# Nanobody changes against Ribonuclease VapC from Flavobacteriales bacterium

Target, Ribonuclease VapC: MSGESLVLDTNVALFLLRGDRSAADAIAGQRVVISFITYMELLSKPGMSRAETKAVTAFVNEWPMIELDARIMEEAIRLRKTYRLKIPDAIVAATALTQQIPLLTADGDFERIKDEVAVLMYEV

Starting nanobody, numbered sequentially along the chain: QVQLQESGGGLVQPGGSLRLSCAASGDISRILLEGWYRQSPGKQRELVATISLLGITNHVYSVKGRFTISRENAKNAWYLQMNSLKPEDTGVYYCHAFRGSGGFSWGQGTQVTVSS

Predicted complex (target, then binder):
Amino acid sequence: MSGESLVLDTNVALFLLRGDRSAADAIAGQRVVISFITYMELLSKPGMSRAETKAVTAFVNEWPMIELDARIMEEAIRLRKTYRLKIPDAIVAATALTQQIPLLTADGDFERIKDEVAVLMYEV
Amino acid sequence: QVQLQESGGGLVQPGGSLRLSCAASGDISRILLEGWYRQSPGKQRELVATISLLGITNHVYSVKGRFTISRENAKNAWYLQMNSLKPEDTGVYYCHAFRGSGGFSWGQGTQVTVSS
């Protein structure tokens, strides 16, 4: 079941929303989930038109969302302390850790956690 | 499951124009990326243009300024307007859609032939 699933980080989701074929290729055939943080970041972007909001809503509803729970919160606290992650990044990393699946991201800050989380770096 | 059907191909002289259409049916609610590819005889299928959920279009350099992708959401259709056609544009044109977890879907292809 590994290799069939991944956590999609917000930055890669944005590439896909903009029509980046490489982003589509990177997730083709994979089971994608998103964290609570990615869900909030995509839907809370200021200045979205009604059409953009409809499109982003359809996009986030394509993927299962992993909610913040006590286990993810505990791991996020530890990961933030250990690796100096910002809170949103710590929650994304903790989501991948607790789900035991890779994180697909373009954010180099996640290189710091490769000892504990399989981090797949999306190359722009 | 999504079914895609291309139309609008044909024979045209250099400098001419064609408009390709792709009609989508079936489970169309989750199409995240629509596009067009083409394949010349003996060559690999290559990307021509895409349009995203946000309406952002991308065209490969060889067709930029000559081809325009567009989408008509009310008809579940997208189009490729091809102007200033050249012999090297000859090939089979495929529409395609990416449905995220449903993967890629392809049409059967429509022939475009540009010759005098």

Nothing here was measured in a laboratory: the structures and the binding outcomes are all computed predictions.

## CDR loops around F59, W63 and R18

Q: What's the verdict on L32H + L53Y + G100T + F104Y, made on the starting design as the parent?

A: Unfavourable, with weaker predicted binding, so the parent stays. In the parent, L32 rests on the target's F59 and W63, L53 on F59, and F104 on A24 and A28, while G100 only grazes E62 and W63. The model can't place the replacements reliably. Polar H32 is probably a poorer match than leucine for that nonpolar surface, though four changes came together and none can be singled out.

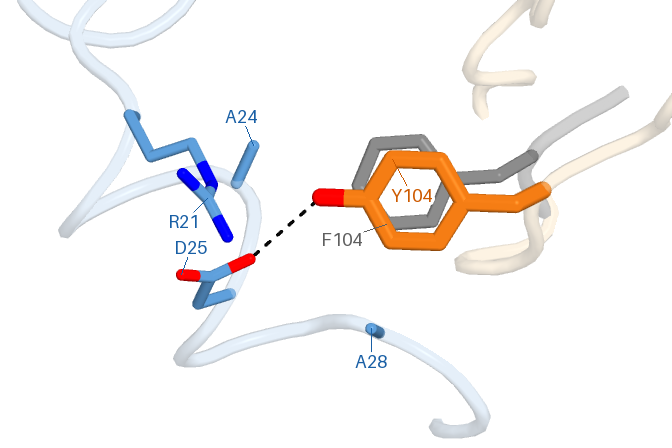
The F104Y change near target residues R21, A24, D25 and A28, with the old side chain gray, the new one orange and the target blue. Only one of the repeated predictions is pictured each time, with dashes for its possible hydrogen bonds; the text follows the consensus of the predictions, so the two can differ.

Q: Judge the H96G + G100N variant: does predicted binding to the target drop?

A: Yes, it drops, and the parent is kept. The binder's H96 has no lasting contact with the target, and G100 only brushes E62 and W63. The position of the new residues is uncertain, so the contacts don't explain the loss.

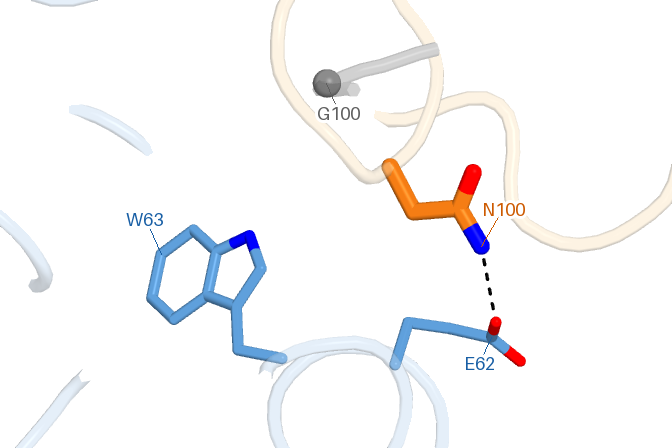
The G100N change near target residues E62 and W63.

Q: S52Y + F98H: keep or toss, binding-wise?

A: Toss; predicted binding worsens by a large margin, and the parent is unchanged. S52 uses its side chain to hydrogen-bond the backbone of the target's L17 and also sits against R18. F98 lies against A24, I27 and A28. No trustworthy placement exists for either replacement. Tyrosine is far bulkier than serine, which may cost the small contact at L17, but F98H changes at the same time.

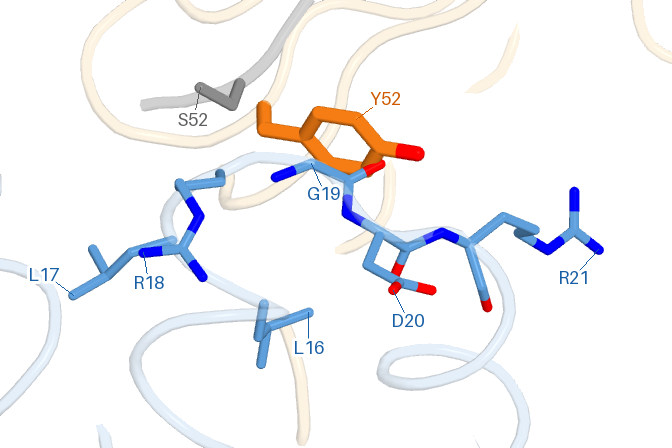
The S52Y change laid onto the earlier design's pose, near target residues L17, R18 and R21.

Q: Is the L32I + S52N variant a predicted stronger or weaker binder than the parent?

A: Weaker, so it isn't carried forward. L32 covers F59 and W63 in the parent, and S52 holds the backbone of L17. Isoleucine is still nonpolar, so L32I keeps the character of the old side chain. Asparagine is larger than serine and may fit less well beside L17, but the modelled pose is too unsure to confirm that.

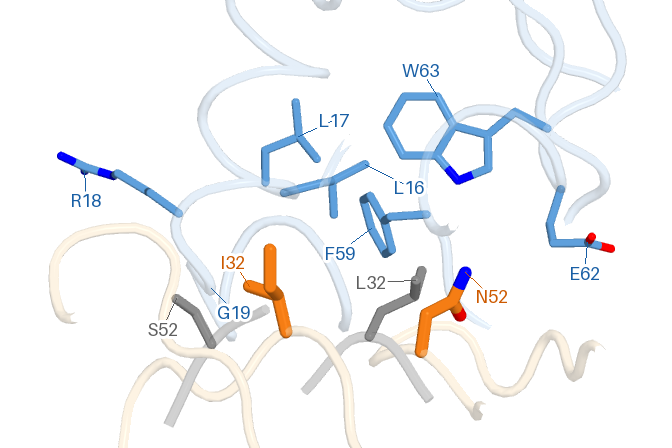
The L32I and S52N changes near target residues L17, R18, F59 and W63.

## The E62 side and the A24–A28 surface

Q: What's the verdict on R30H + F98W + F104K?

A: Unfavourable, with weaker predicted binding; the parent stays. The binder's R30 forms a salt bridge with the target's E62, while F98 and F104 share the nonpolar surface around A24 and A28. The new contacts can't be read with confidence. A likely problem is K104, which brings a charge to a spot lined by alanines, though the other two changes may contribute.

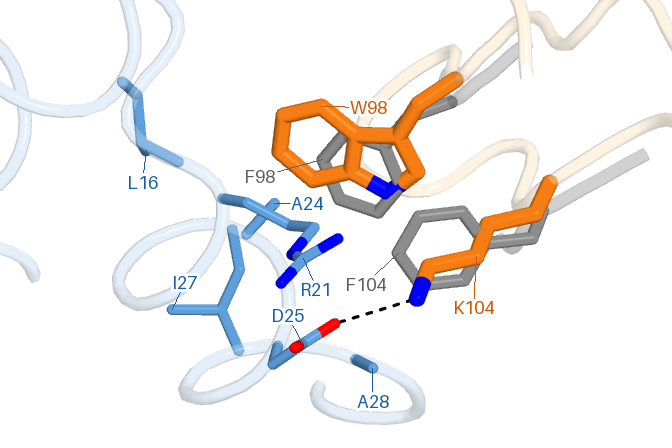
The F98W and F104K changes near target residues A24, I27 and A28.

Q: Judge the L33N + L54F variant: does predicted binding drop?

A: Yes, it drops sharply, and the parent is retained. L33 sits on the target's G19, and L54 on L17 and E52. Where N33 and F54 would settle is unclear. Asparagine is polar where leucine is not, which may weaken the contact at G19, but L54F could matter as much.

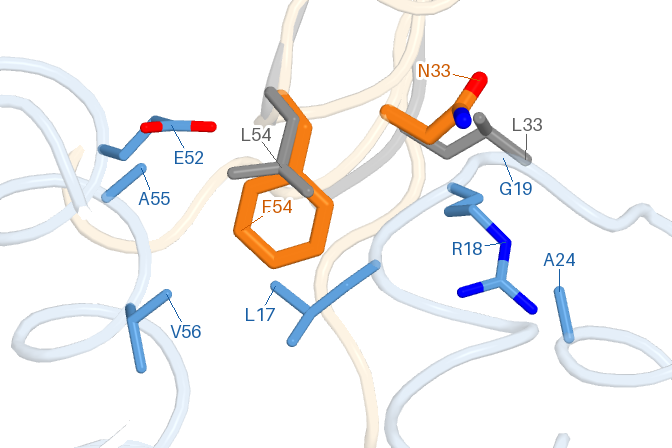
The L33N and L54F changes laid onto the earlier design's pose, near target residues L17, G19 and E52.

Q: R30S + S52N + F98L + G103P: keep or toss, binding-wise?

A: Toss; predicted binding worsens greatly, and the parent holds its place. Three of the four positions do real work in the parent: R30 pairs with E62, S52 bonds to the backbone of L17, and F98 covers A24, I27 and A28. G103 has no steady contact. The variant's own interface is unresolved, so the contacts can't say which change does the damage.

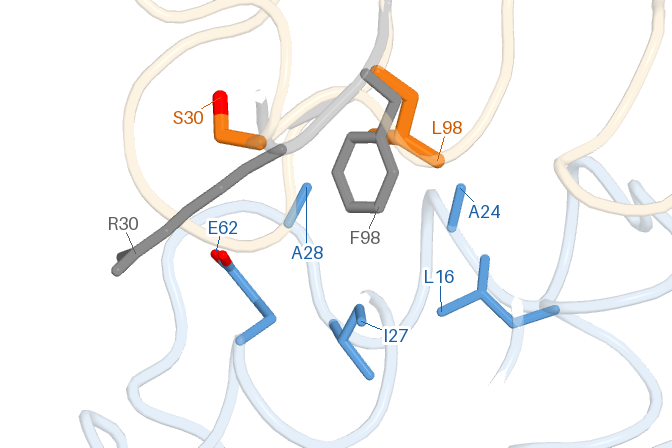
The R30S and F98L changes laid onto the earlier design's pose, near target residues A24, I27, A28 and E62.

Q: Is the L32M + N58H + F98V + R99A variant a predicted stronger or weaker binder than the parent?

A: Weaker, and it is set aside. L32 and F98 are nonpolar contacts in the parent, at F59 and W63 and at A24, I27 and A28. N58 skims R18 and G19, and R99 comes only lightly near E62. R99A removes a positive charge beside the negatively charged E62, a plausible cost, but the new pose is uncertain and four changes are mixed.

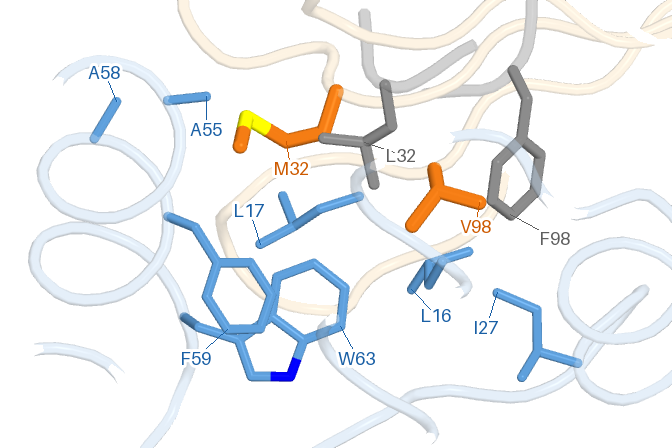
The L32M and F98V changes near target residues I27, A58, F59 and W63.

## CDR2 and the tip of CDR3

Q: What's the verdict on L53I + S101D?

A: Unfavourable, with weaker predicted binding; the parent remains. L53 lies on the target's F59, and S101 hydrogen-bonds to E62 through its own backbone. The model doesn't settle where I53 and D101 go. D101 places a negative charge near the like-charged E62, so repulsion is a reasonable suspicion, not a demonstrated cause.

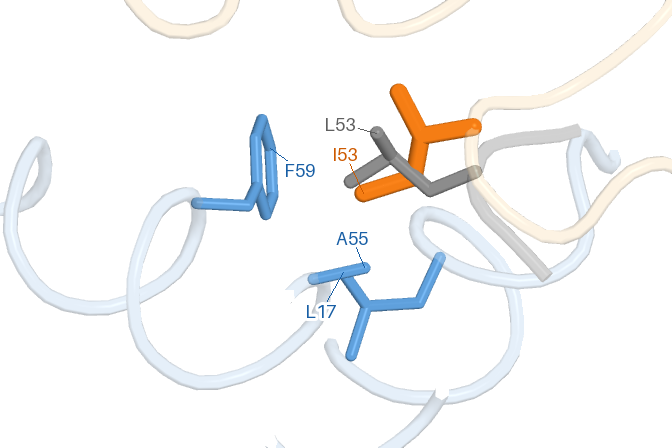
The L53I change near target residues L17, A55 and F59.

Q: Judge the S52R + L53K + N58D variant: does predicted binding drop?

A: Yes, it drops by a wide margin, so the parent stays. S52 touches L17 and R18, L53 covers F59, and N58 grazes R18 and G19. None of the three new side chains has a dependable position. R52 brings a positive charge towards the target's own R18, which may repel it, though the three effects can't be separated.

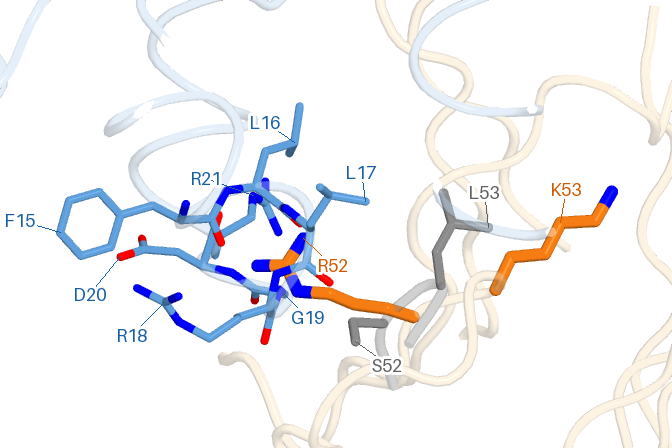
The S52R and L53K changes laid onto the earlier design's pose, near target residues L17, R18 and R21.

Q: G55D + G102Q: keep or toss, binding-wise?

A: Keep; predicted binding improves, and this variant becomes the new parent. Neither glycine has a steady contact with the target, and neither D55 nor Q102 gains one. The contacts therefore don't explain the improvement, and the pair can't be split.

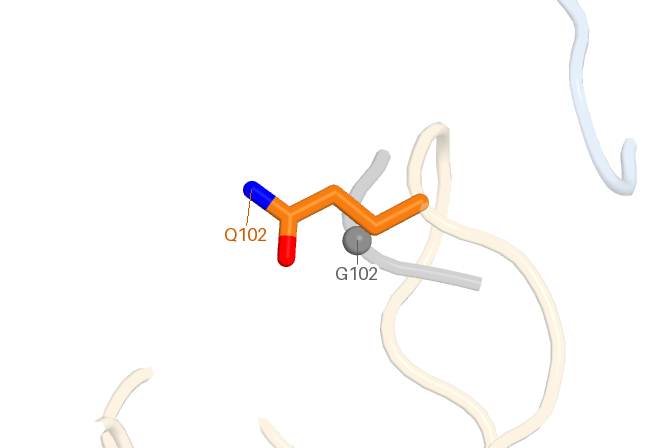
The G102Q change, with no target residue close enough to be drawn.

Q: Is the F98Q + G103R variant a predicted stronger or weaker binder than this new parent?

A: Weaker, by a large margin; the parent with D55 and Q102 stays. F98 covers A24, I27 and A28, and G103 lightly meets A28 and G29. The replacements have no reliable placement, so the contacts leave the result unexplained.

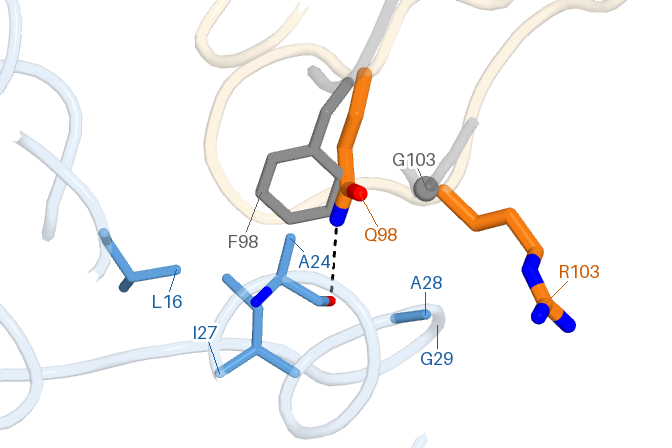
The F98Q and G103R changes near target residues A24, I27, A28 and G29.

## CDR1 and CDR3 together

Q: What's the verdict on I31Y + F98Q + G103R, on the same parent?

A: Favourable: predicted binding improves greatly, and this is the new parent. Only I31Y separates it from the previous variant, so that change turns the outcome around in this setting. Yet Y31 has no steady contact, just like I31, and its role is unexplained. Q98 merely skims A24, where F98 had covered three residues. R103 and R99 now form salt bridges with the oppositely charged E62, which may offset R30 losing its own.

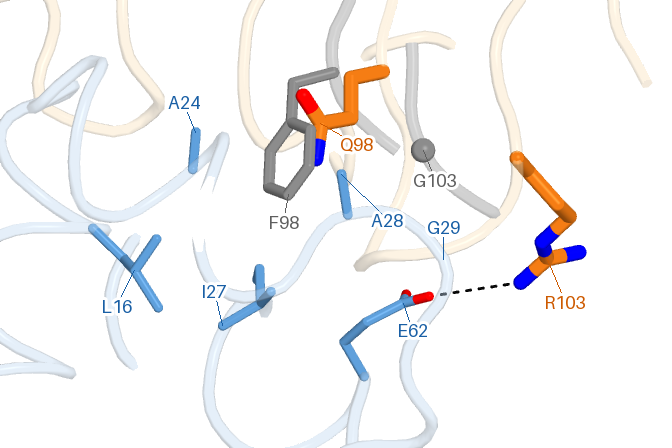
The F98Q and G103R changes near target residues A24, I27, A28 and E62.

Q: Judge the R30S + L32I + L53I + F104P variant: does predicted binding drop?

A: No, it climbs, and the variant becomes the parent. S30 still sits on A58 and adds contact and a hydrogen bond with E62. I32 touches A24 and F59, I53 reaches L17, A55 and F59, and P104 only grazes A28. Q98 gains a hydrogen bond to the backbone of A24, while R103 loses its salt bridge with E62. Both isoleucines stay nonpolar on a largely nonpolar surface, which probably suits them, but the gain belongs to the group.

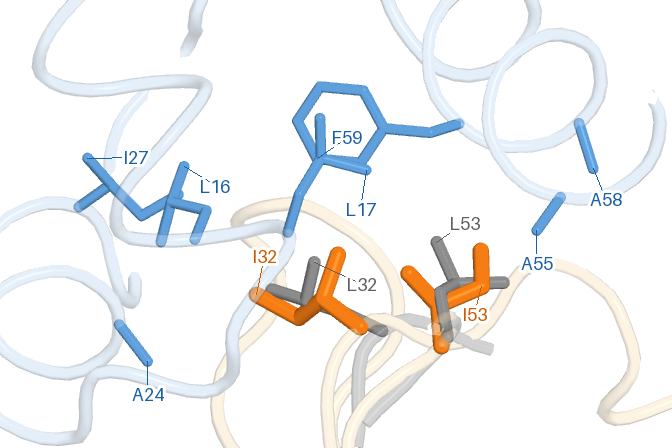
The L32I and L53I changes near target residues L17, A24, A55 and F59.

Q: S29G + L33F + I53Q: keep or toss, binding-wise?

A: Toss; predicted binding worsens greatly, and the parent is unchanged. S29 loses a light touch on A58. F33 leaves G19 for R21 and A24, while Q53 keeps L17 and F59 but loses A55. S30's hydrogen bond to E62 and T50's contact with R21 also disappear. Polar Q53 may suit this nonpolar patch less than isoleucine, though L33F could equally be responsible.

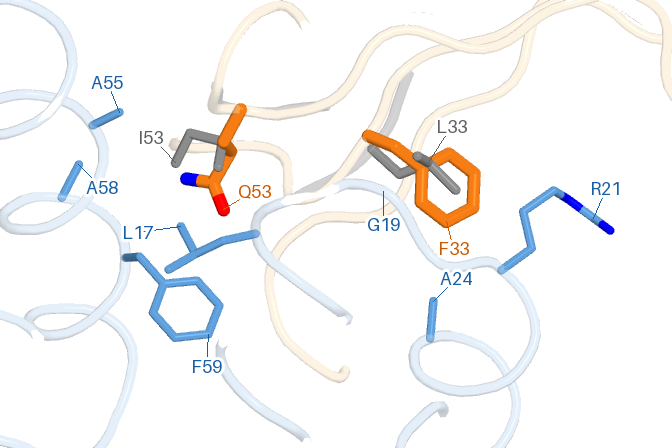
The L33F and I53Q changes near target residues G19, R21, A24 and A55.

Q: Is the L33N + G100R variant a predicted stronger or weaker binder than the parent?

A: Weaker, by a large margin, so the parent stands. L33 rests on G19, and G100 just brushes I27 and W63. The modelled position of the new pair can't be trusted. R100 is large and charged beside two nonpolar residues, a possible reason, but L33N changes with it.

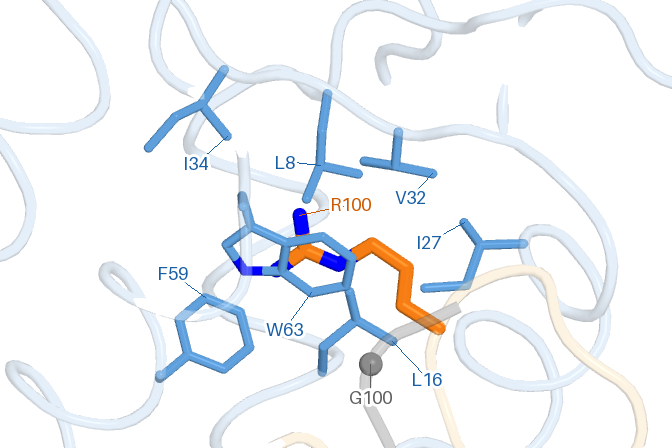
The G100R change laid onto the earlier design's pose, near target residues I27, F59 and W63.

The best design overall is therefore the R30S + L32I + L53I + F104P variant, which also carries D55, Q102, Y31, Q98 and R103. It is predicted to bind far better than the start.

Final nanobody: QVQLQESGGGLVQPGGSLRLSCAASGDISSYILEGWYRQSPGKQRELVATISILDITNHVYSVKGRFTISRENAKNAWYLQMNSLKPEDTGVYYCHAQRGSQRPSWGQGTQVTVSS

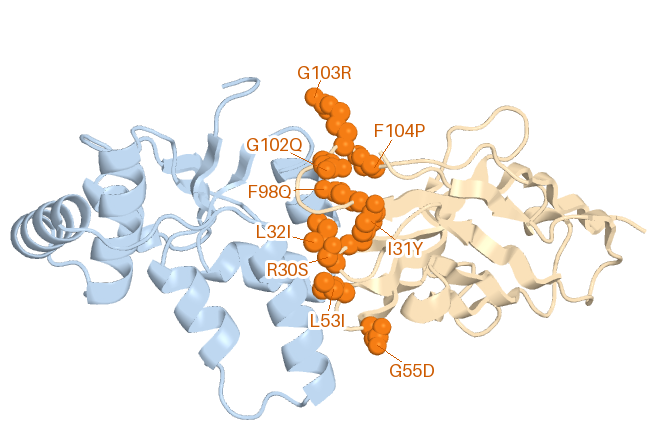
The whole final complex, with the target pale blue, the binder pale orange and the side chains that differ from the start shown as orange spheres.

## What this target wants from a binder

Q: Which positions carry the interface, and what does each need?

A: The predictions favor nonpolar side chains at 32 and 53, facing A24, F59, L17 and A55. Isoleucine serves at both in the final design, although each also appears in a losing combination. L33 on G19 and L54 on L17 and E52 are best left as leucine, since every variant that alters them loses. S52, which bonds to the backbone of L17, also looks worth keeping: tyrosine, asparagine and arginine all appear only in losing variants. Near E62, S30 and R99 supply polar and positively charged contacts, and S101 reaches G29 and Q30.

Q: What is best avoided?

A: The predictions disfavor polar or charged replacements at 53, and any tested replacement at G100, though always in company. Position 98 needs more caution: glutamine fails without Y31 and succeeds with it, so the change and its setting have to be judged together.